Minibinder mutants against a Rap1a/Tai family immunity protein

The target is a Rap1a/Tai family immunity protein from an unclassified Acidovorax.

Target sequence: MCLFLGLSAATASAADGNQLLDACQQAVKYFDGDKSDVDSFKALYCLGLVEGTRNTMVLLDQQDPAACVPASVANTQAVRIVVKYLRANPERLHLDASASILLSLMAAYPCPPRNAVK

Starting binder sequence: DARRAFREFLRIVFEVLRREGSPERSEYLEAFFDAMYFVAVRYPRFDPERFLRRLRRFIKRKFGIDVDD

Co-folded model of the target and the binder:
């Protein structure tokens, strides 16, 4: 699991939706109080991916983000949304984990059309 | 170029990991920065130098670490 940043070997070490779902189900078990039977490293891996994806949208494009996630949405809630999306969309489990997180947040928190209201 | 920006990103990440180190924090942070890079390079108007500037500010604000510019 702890590859030295599998960024350069993305295909060999890249996580997909299957690995993301497996890891995020551990995080949900932890949030639900079942801490004695949780793989804490998988839970932390899930939290890292979700928070990294979420923060990068904010860091790079404050005018036109991919999703409009309210600041009051806790990262634990975001994880539950990711799990819901992956469970509902098994045909997308082969996609990159970070792409799956973006898609789940876009589905839950779509941004208003930029030019349609004004 | 893109390869130089990637190497600078990795240098910053390893500096953070070196200073934050526990196995649990490292697991979280590696995933965090892996997702960050994945999203950033696929962003439509990705500018590596702007990304690195914003990243350095984020790292200073979040972790209190000055990484070289």
């Amino acid at each position: 699991m702890c590859l030295f940043l599998g960024l350069s070997a993305a295909t060999a070490s890249a996580a997909d939706g299957n690995q993301l779902l497996d890891a995020c189900q551990q995080a949900v078990k932890y949030f639900d109080g079942d801490k004695s039977d949780v793989d804490s490293f998988k839970a932390l891996y899930c939290l890292g991916l979700v928070e990294g994806t979420r923060n990068t949208m904010v860091l790079l494009d404050q005018q036109d983000p991919a999703a409009c996630v309210p600041a009051s949405v806790a990262n634990t809630q975001a994880v539950r949304i990711v799990v819901k999306y992956l469970r509902a969309n098994p045909e997308r489990l082969h996609l990159d984990a970070s792409a799956s997180i973006l898609l789940s947040l876009m589905a839950a928190y779509p941004c208003p059309p930029r030019n349609a209201v004004k | 170029d893109a390869r130089r920006a990637f190497r600078e990103f990795l240098r910053i990440v390893f500096e953070v990991l070196r200073r934050e180190g526990s196995p649990e924090r490292s697991e979280y942070l590696e995933a965090f920065f892996d997702a960050m890079y994945f999203v950033a390079v696929r962003y439509p108007r990705f500018d590596p130098e702007r990304f690195l500037r914003r990243l350095r500010r984020f790292i200073k604000r979040k972790f209190g670490i000055d990484v070289d510019d």

All structures and effects described here are computed predictions, unverified by experiment.

1. Of the starting parent sequence and the F51W mutant, the better predicted binder is the parent. Either ring, on binder helix 3, rests against target L59 and L60. Binder K62 gains a salt bridge to target E51, while binder F38 leaves target D96, S98 and A99. These contacts do not clearly explain the loss, though tryptophan may be too bulky here.

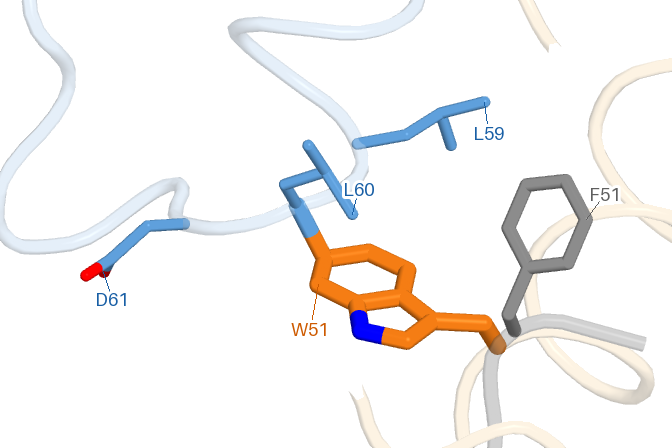
F51W beside target L59, L60 and D61, with the old side chain gray, the new one orange and target residues blue. Only one of the repeated predictions is pictured each time, with dashes for its possible hydrogen bonds; a bond that most other predictions lack is treated as absent in the text.

2. The F9L/A35I mutant is predicted to be strongly affinity-reducing. In the parent, F9 on helix 1 has no stable target contact, while A35 on helix 2 sits against target L49 and G52. The mutant cannot be placed reliably. A branched isoleucine plausibly crowds the target helix, but F9L may also contribute.

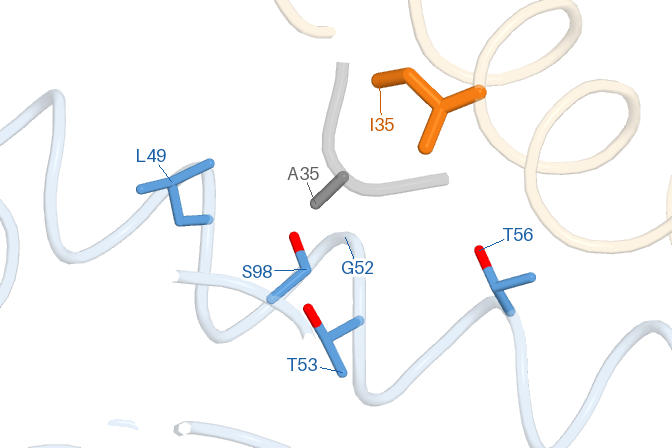
A35I laid onto the parent's pose, with target L49, G52, T53, T56 and S98.

3. Relative to the parent sequence, E27D/A31G gives a better predicted binder. On helix 2, residue 27 keeps target F41 and trades Y45 for L44, while G31 only grazes target Y45, G48 and L49, where alanine was packed. Binder F32 gains a backbone-to-backbone hydrogen bond with target G48, and binder D34 a hydrogen bond to target Y45. Removing the methyl group may let the helices approach more closely, although neither mutation is isolated. Both are carried forward.

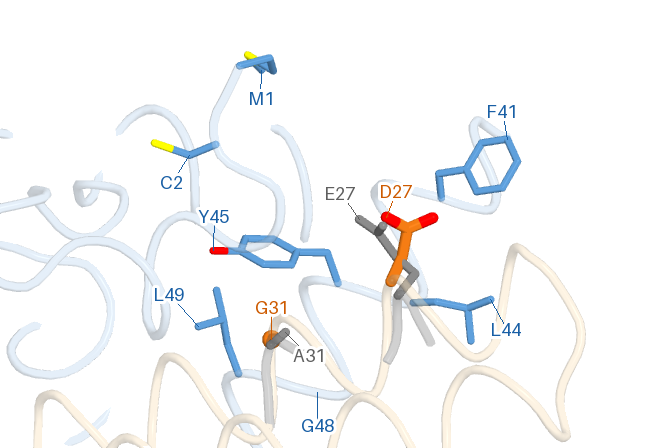
E27D/A31G with target F41, L44, Y45, G48 and L49.

4. Between the parent sequence and Y43S, the parent is expected to bind better. Y43, in a binder loop, lies against target L60 and hydrogen-bonds to D61. Serine still touches L60 but loses the bond, probably because its hydroxyl cannot reach. Binder F46 also loses contact with target L60.

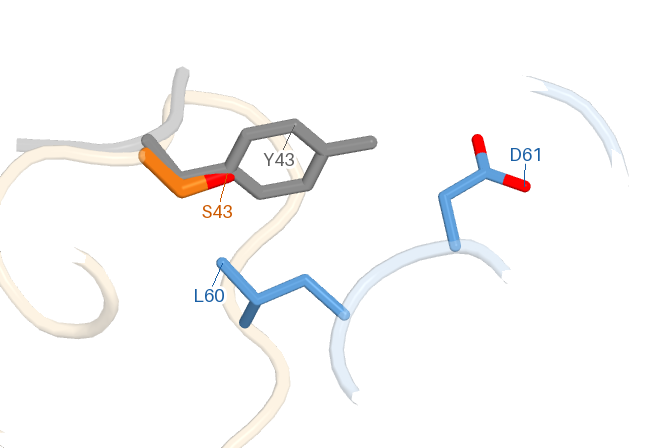
Y43S with target L60 and D61.

5. E24N/E30D is classed as affinity-reducing in the prediction. On helix 2, N24 only brushes target L44, which glutamate rested against, while D30 retains the contact with target Y45. The shorter side chains may cover less surface, but their effects cannot be separated.

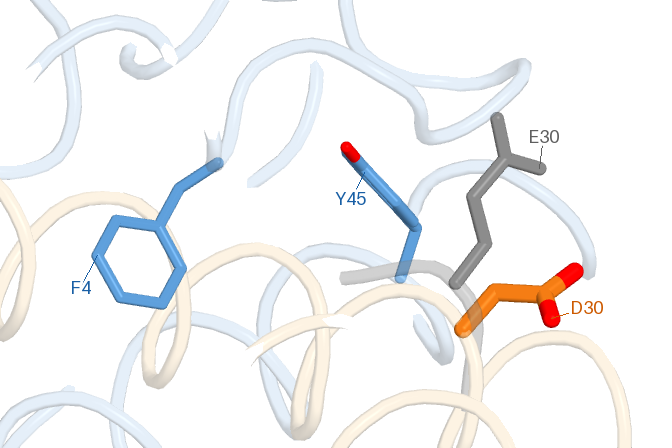
E30D with target F4 and Y45.

6. Compared with the parent sequence, M36A makes a much poorer predicted binder. Methionine on helix 2 lies against target T56, which alanine scarcely reaches. The long nonpolar side chain probably fills space at the interface, and new contacts from binder A40 to target L60 and binder Y43 to target D61 do not compensate.

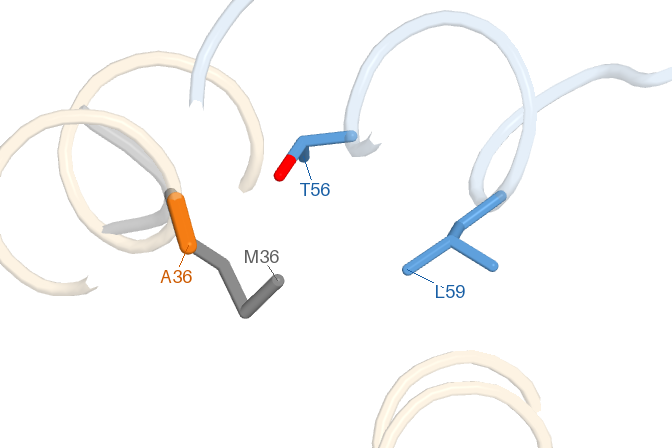
M36A with target T56 and L59.

7. Of the parent sequence and the D27S mutant, the better modelled binder is the mutant. Serine stays against target F41 and gives up L44, so no added contact explains the gain. A small neutral residue may be easier to bury beside these hydrophobic side chains than a carboxylate. The parent sequence now carries S27 and G31.

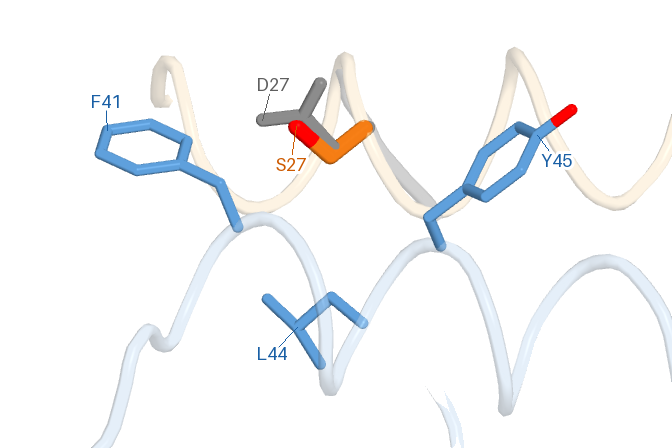
D27S with target F41, L44 and Y45.

8. The prediction for Y37H/F46M is strongly affinity-reducing. On helix 2, residue 37 loses its faint contact with target A12, while M46 in the loop still meets target L60. Binder Y43 loses its hydrogen bond to target D61, and binder F33 and V39 leave target F4 and L102, respectively. The F46 ring may brace the loop, though either mutation could be responsible.

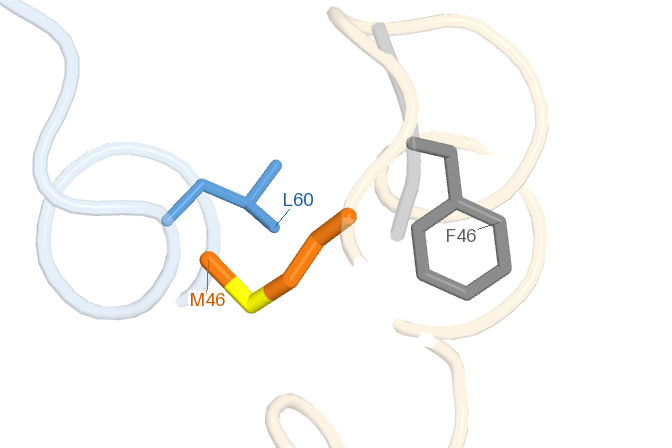
F46M with target L60.

9. Relative to the parent sequence, F51I/R54K is expected to bind more poorly. On helix 3, F51 spans target T56, L59 and L60, whereas isoleucine reaches only L60. K54 touches target L59 but lacks arginine's hydrogen bond to its backbone. Reduced hydrophobic coverage and the missing bond are both plausible causes.

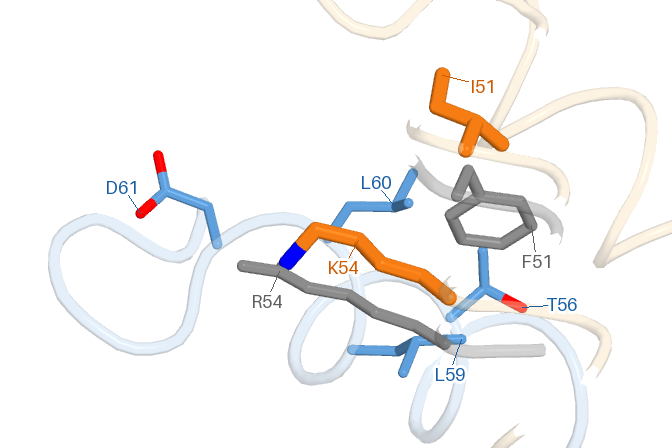
F51I/R54K with target T56, L59, L60 and D61.

10. Between the parent sequence and Y28F/D34G, the better predicted binder is the parent. F28 preserves the ring's contacts with target L44, L47, G48 and E51, but has no hydroxyl to bond to E51. G34 loses the hydrogen bond to target Y45. Either loss could matter, and glycine may also loosen helix 2.

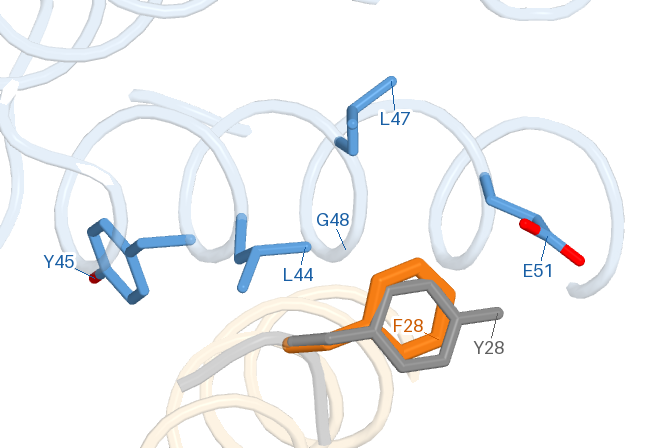
Y28F with target L44, Y45, L47, G48 and E51.

11. M36A, now in the parent carrying S27, is computed to be strongly affinity-reducing. Alanine does contact target T56 this time, but binder F33, V39 and F51 lose target F4, L102 and L59, respectively. Together with mutant 6, this suggests that touching T56 is not enough and that methionine's bulk matters.

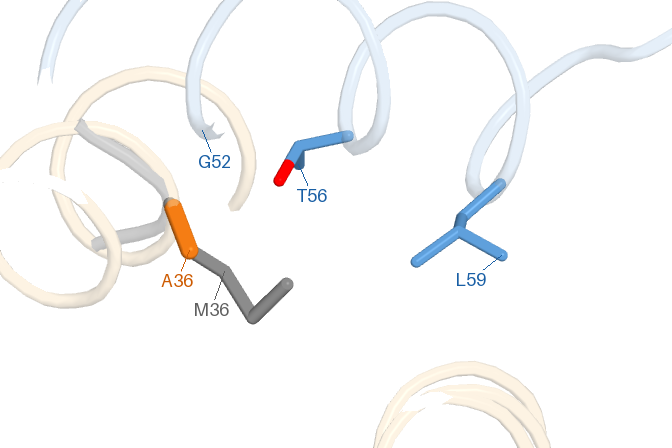
M36A with target G52, T56 and L59.

12. Against the parent sequence, F46V makes a far poorer predicted binder. Valine keeps the contact with target L60, and binder R50 gains a salt bridge to target D61. However, binder Y43 loses its bond to D61, and binder V39 and F51 leave target L102 and T56. This single mutation supports the idea that the F46 ring positions its neighbours.

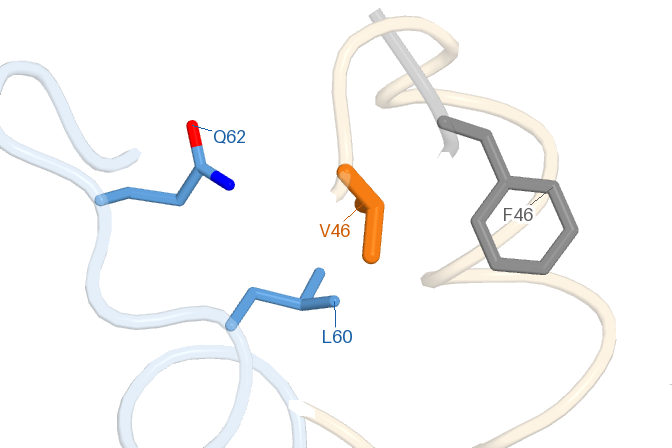
F46V with target L60 and Q62.

13. Of the parent sequence and Y28F/K62R, the parent is modelled as the better binder. R62 on helix 3 preserves the salt bridge to target E51, while F28 again keeps its packing and loses the hydrogen bond to E51. That shared loss with mutant 10 points to the tyrosine hydroxyl, although Y28F is not isolated in either.

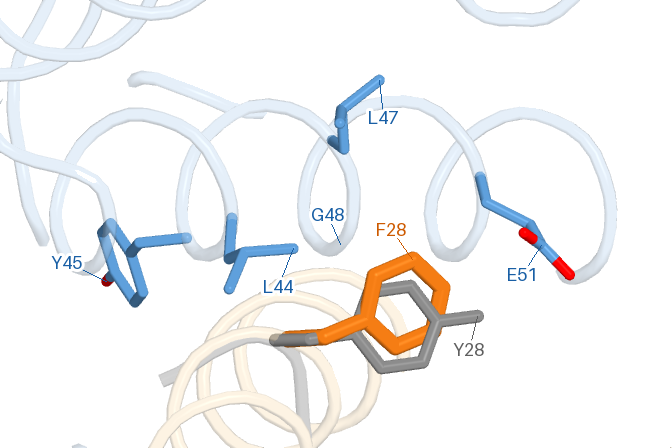
Y28F beside target L44, Y45, L47, G48 and E51.

14. The Y37W/F58L mutant is predicted to be strongly affinity-reducing. W37 lacks tyrosine's light touch on target A12. On helix 3, F58 covers target N55 and L59, while leucine keeps only L59. Helix 1 gains contacts with target F4 and L7, but binder F33, V39 and F51 each lose one. The cost cannot be assigned to either mutation.

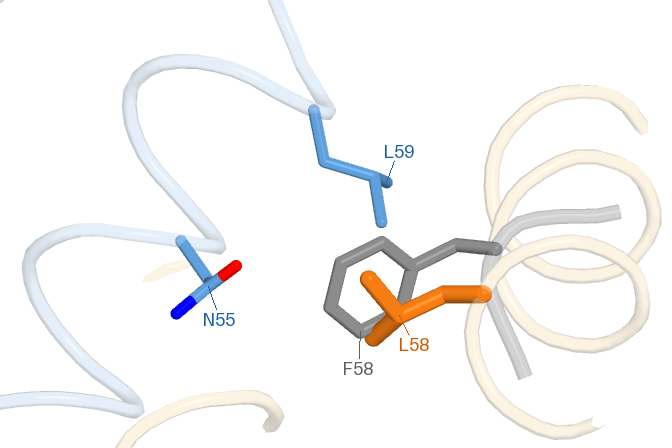
F58L with target N55 and L59.

15. Relative to the parent sequence, Y28A/F58G gives a much poorer binder in the model. A28 retains only target L44, losing L47, G48 and E51 along with the hydrogen bond. G58 holds neither target N55 nor L59. Removing both rings probably leaves much of the target helix uncovered.

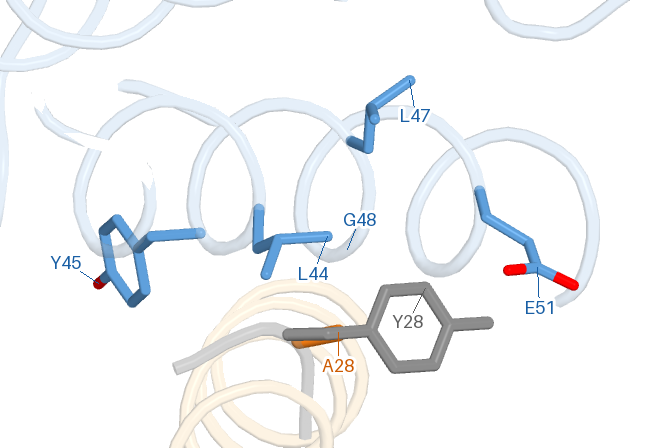
Y28A with target L44, Y45, L47, G48 and E51.

16. Between the parent sequence and R42P/F46E, the parent is by far the better predicted binder. P42 loses the salt bridge to target D96, E46 no longer holds target L60, and the binder shifts on the target. Proline may distort the end of helix 2, and a carboxylate is a poor partner for leucine, so both could contribute.

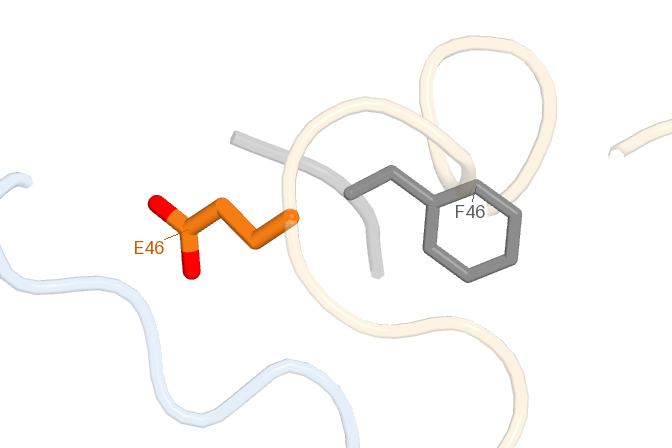
F46E with the parent laid onto the new pose and no target residue close enough to draw.

17. F32Y/F58E is classed as roughly affinity-neutral in the prediction. Y32 keeps the backbone bond to target G48 and the contacts with G48, E51, G52 and N55, and adds a hydrogen bond to N55. E58 still touches target L59 and replaces packing against N55 with a hydrogen bond. The new bonds may offset the lost ring. The parent sequence is retained.

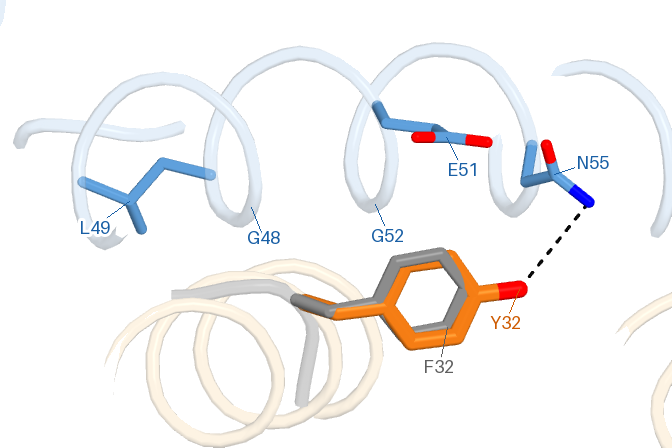
F32Y with target G48, L49, E51, G52 and N55.

The best design is mutant 7, which carries E27S/A31G relative to the start and is predicted to bind far better, with a confidently modelled interface.

Final binder sequence: DARRAFREFLRIVFEVLRREGSPERSSYLEGFFDAMYFVAVRYPRFDPERFLRRLRRFIKRKFGIDVDD

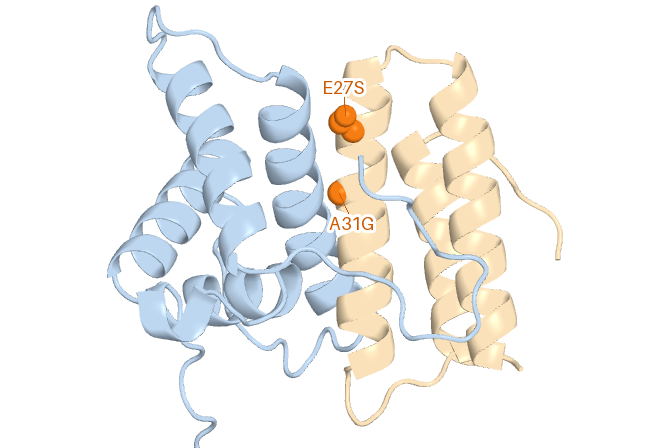
The final complex, with the target pale blue, the binder pale orange and the E27S/A31G changes as orange spheres.

The predictions favor a binder whose helix 2 lies close along the target helix running through F41, G48, G52 and T56. That fit appears to suit small binder residues: neutral serine at 27, and probably glycine at 31 and alanine at 35. Larger side chains fill in around them, with binder Y28 and F32 covering target L44 to N55, M36 on target T56, and F46 and F51 around target L60. The favored designs also keep hydrogen bonds from binder Y28, D34, Y43 and R54 to target E51, Y45, D61 and the L59 backbone, respectively.

The clearest changes to avoid are shrinking binder M36, Y43 or F46 and enlarging F51. Paired mutations also argue, less directly, against bulk at 35, proline at 42 and loss of the Y28 hydroxyl. At 58, mutants with leucine or glycine are predicted to bind much worse, while glutamate is tolerated alongside Y32.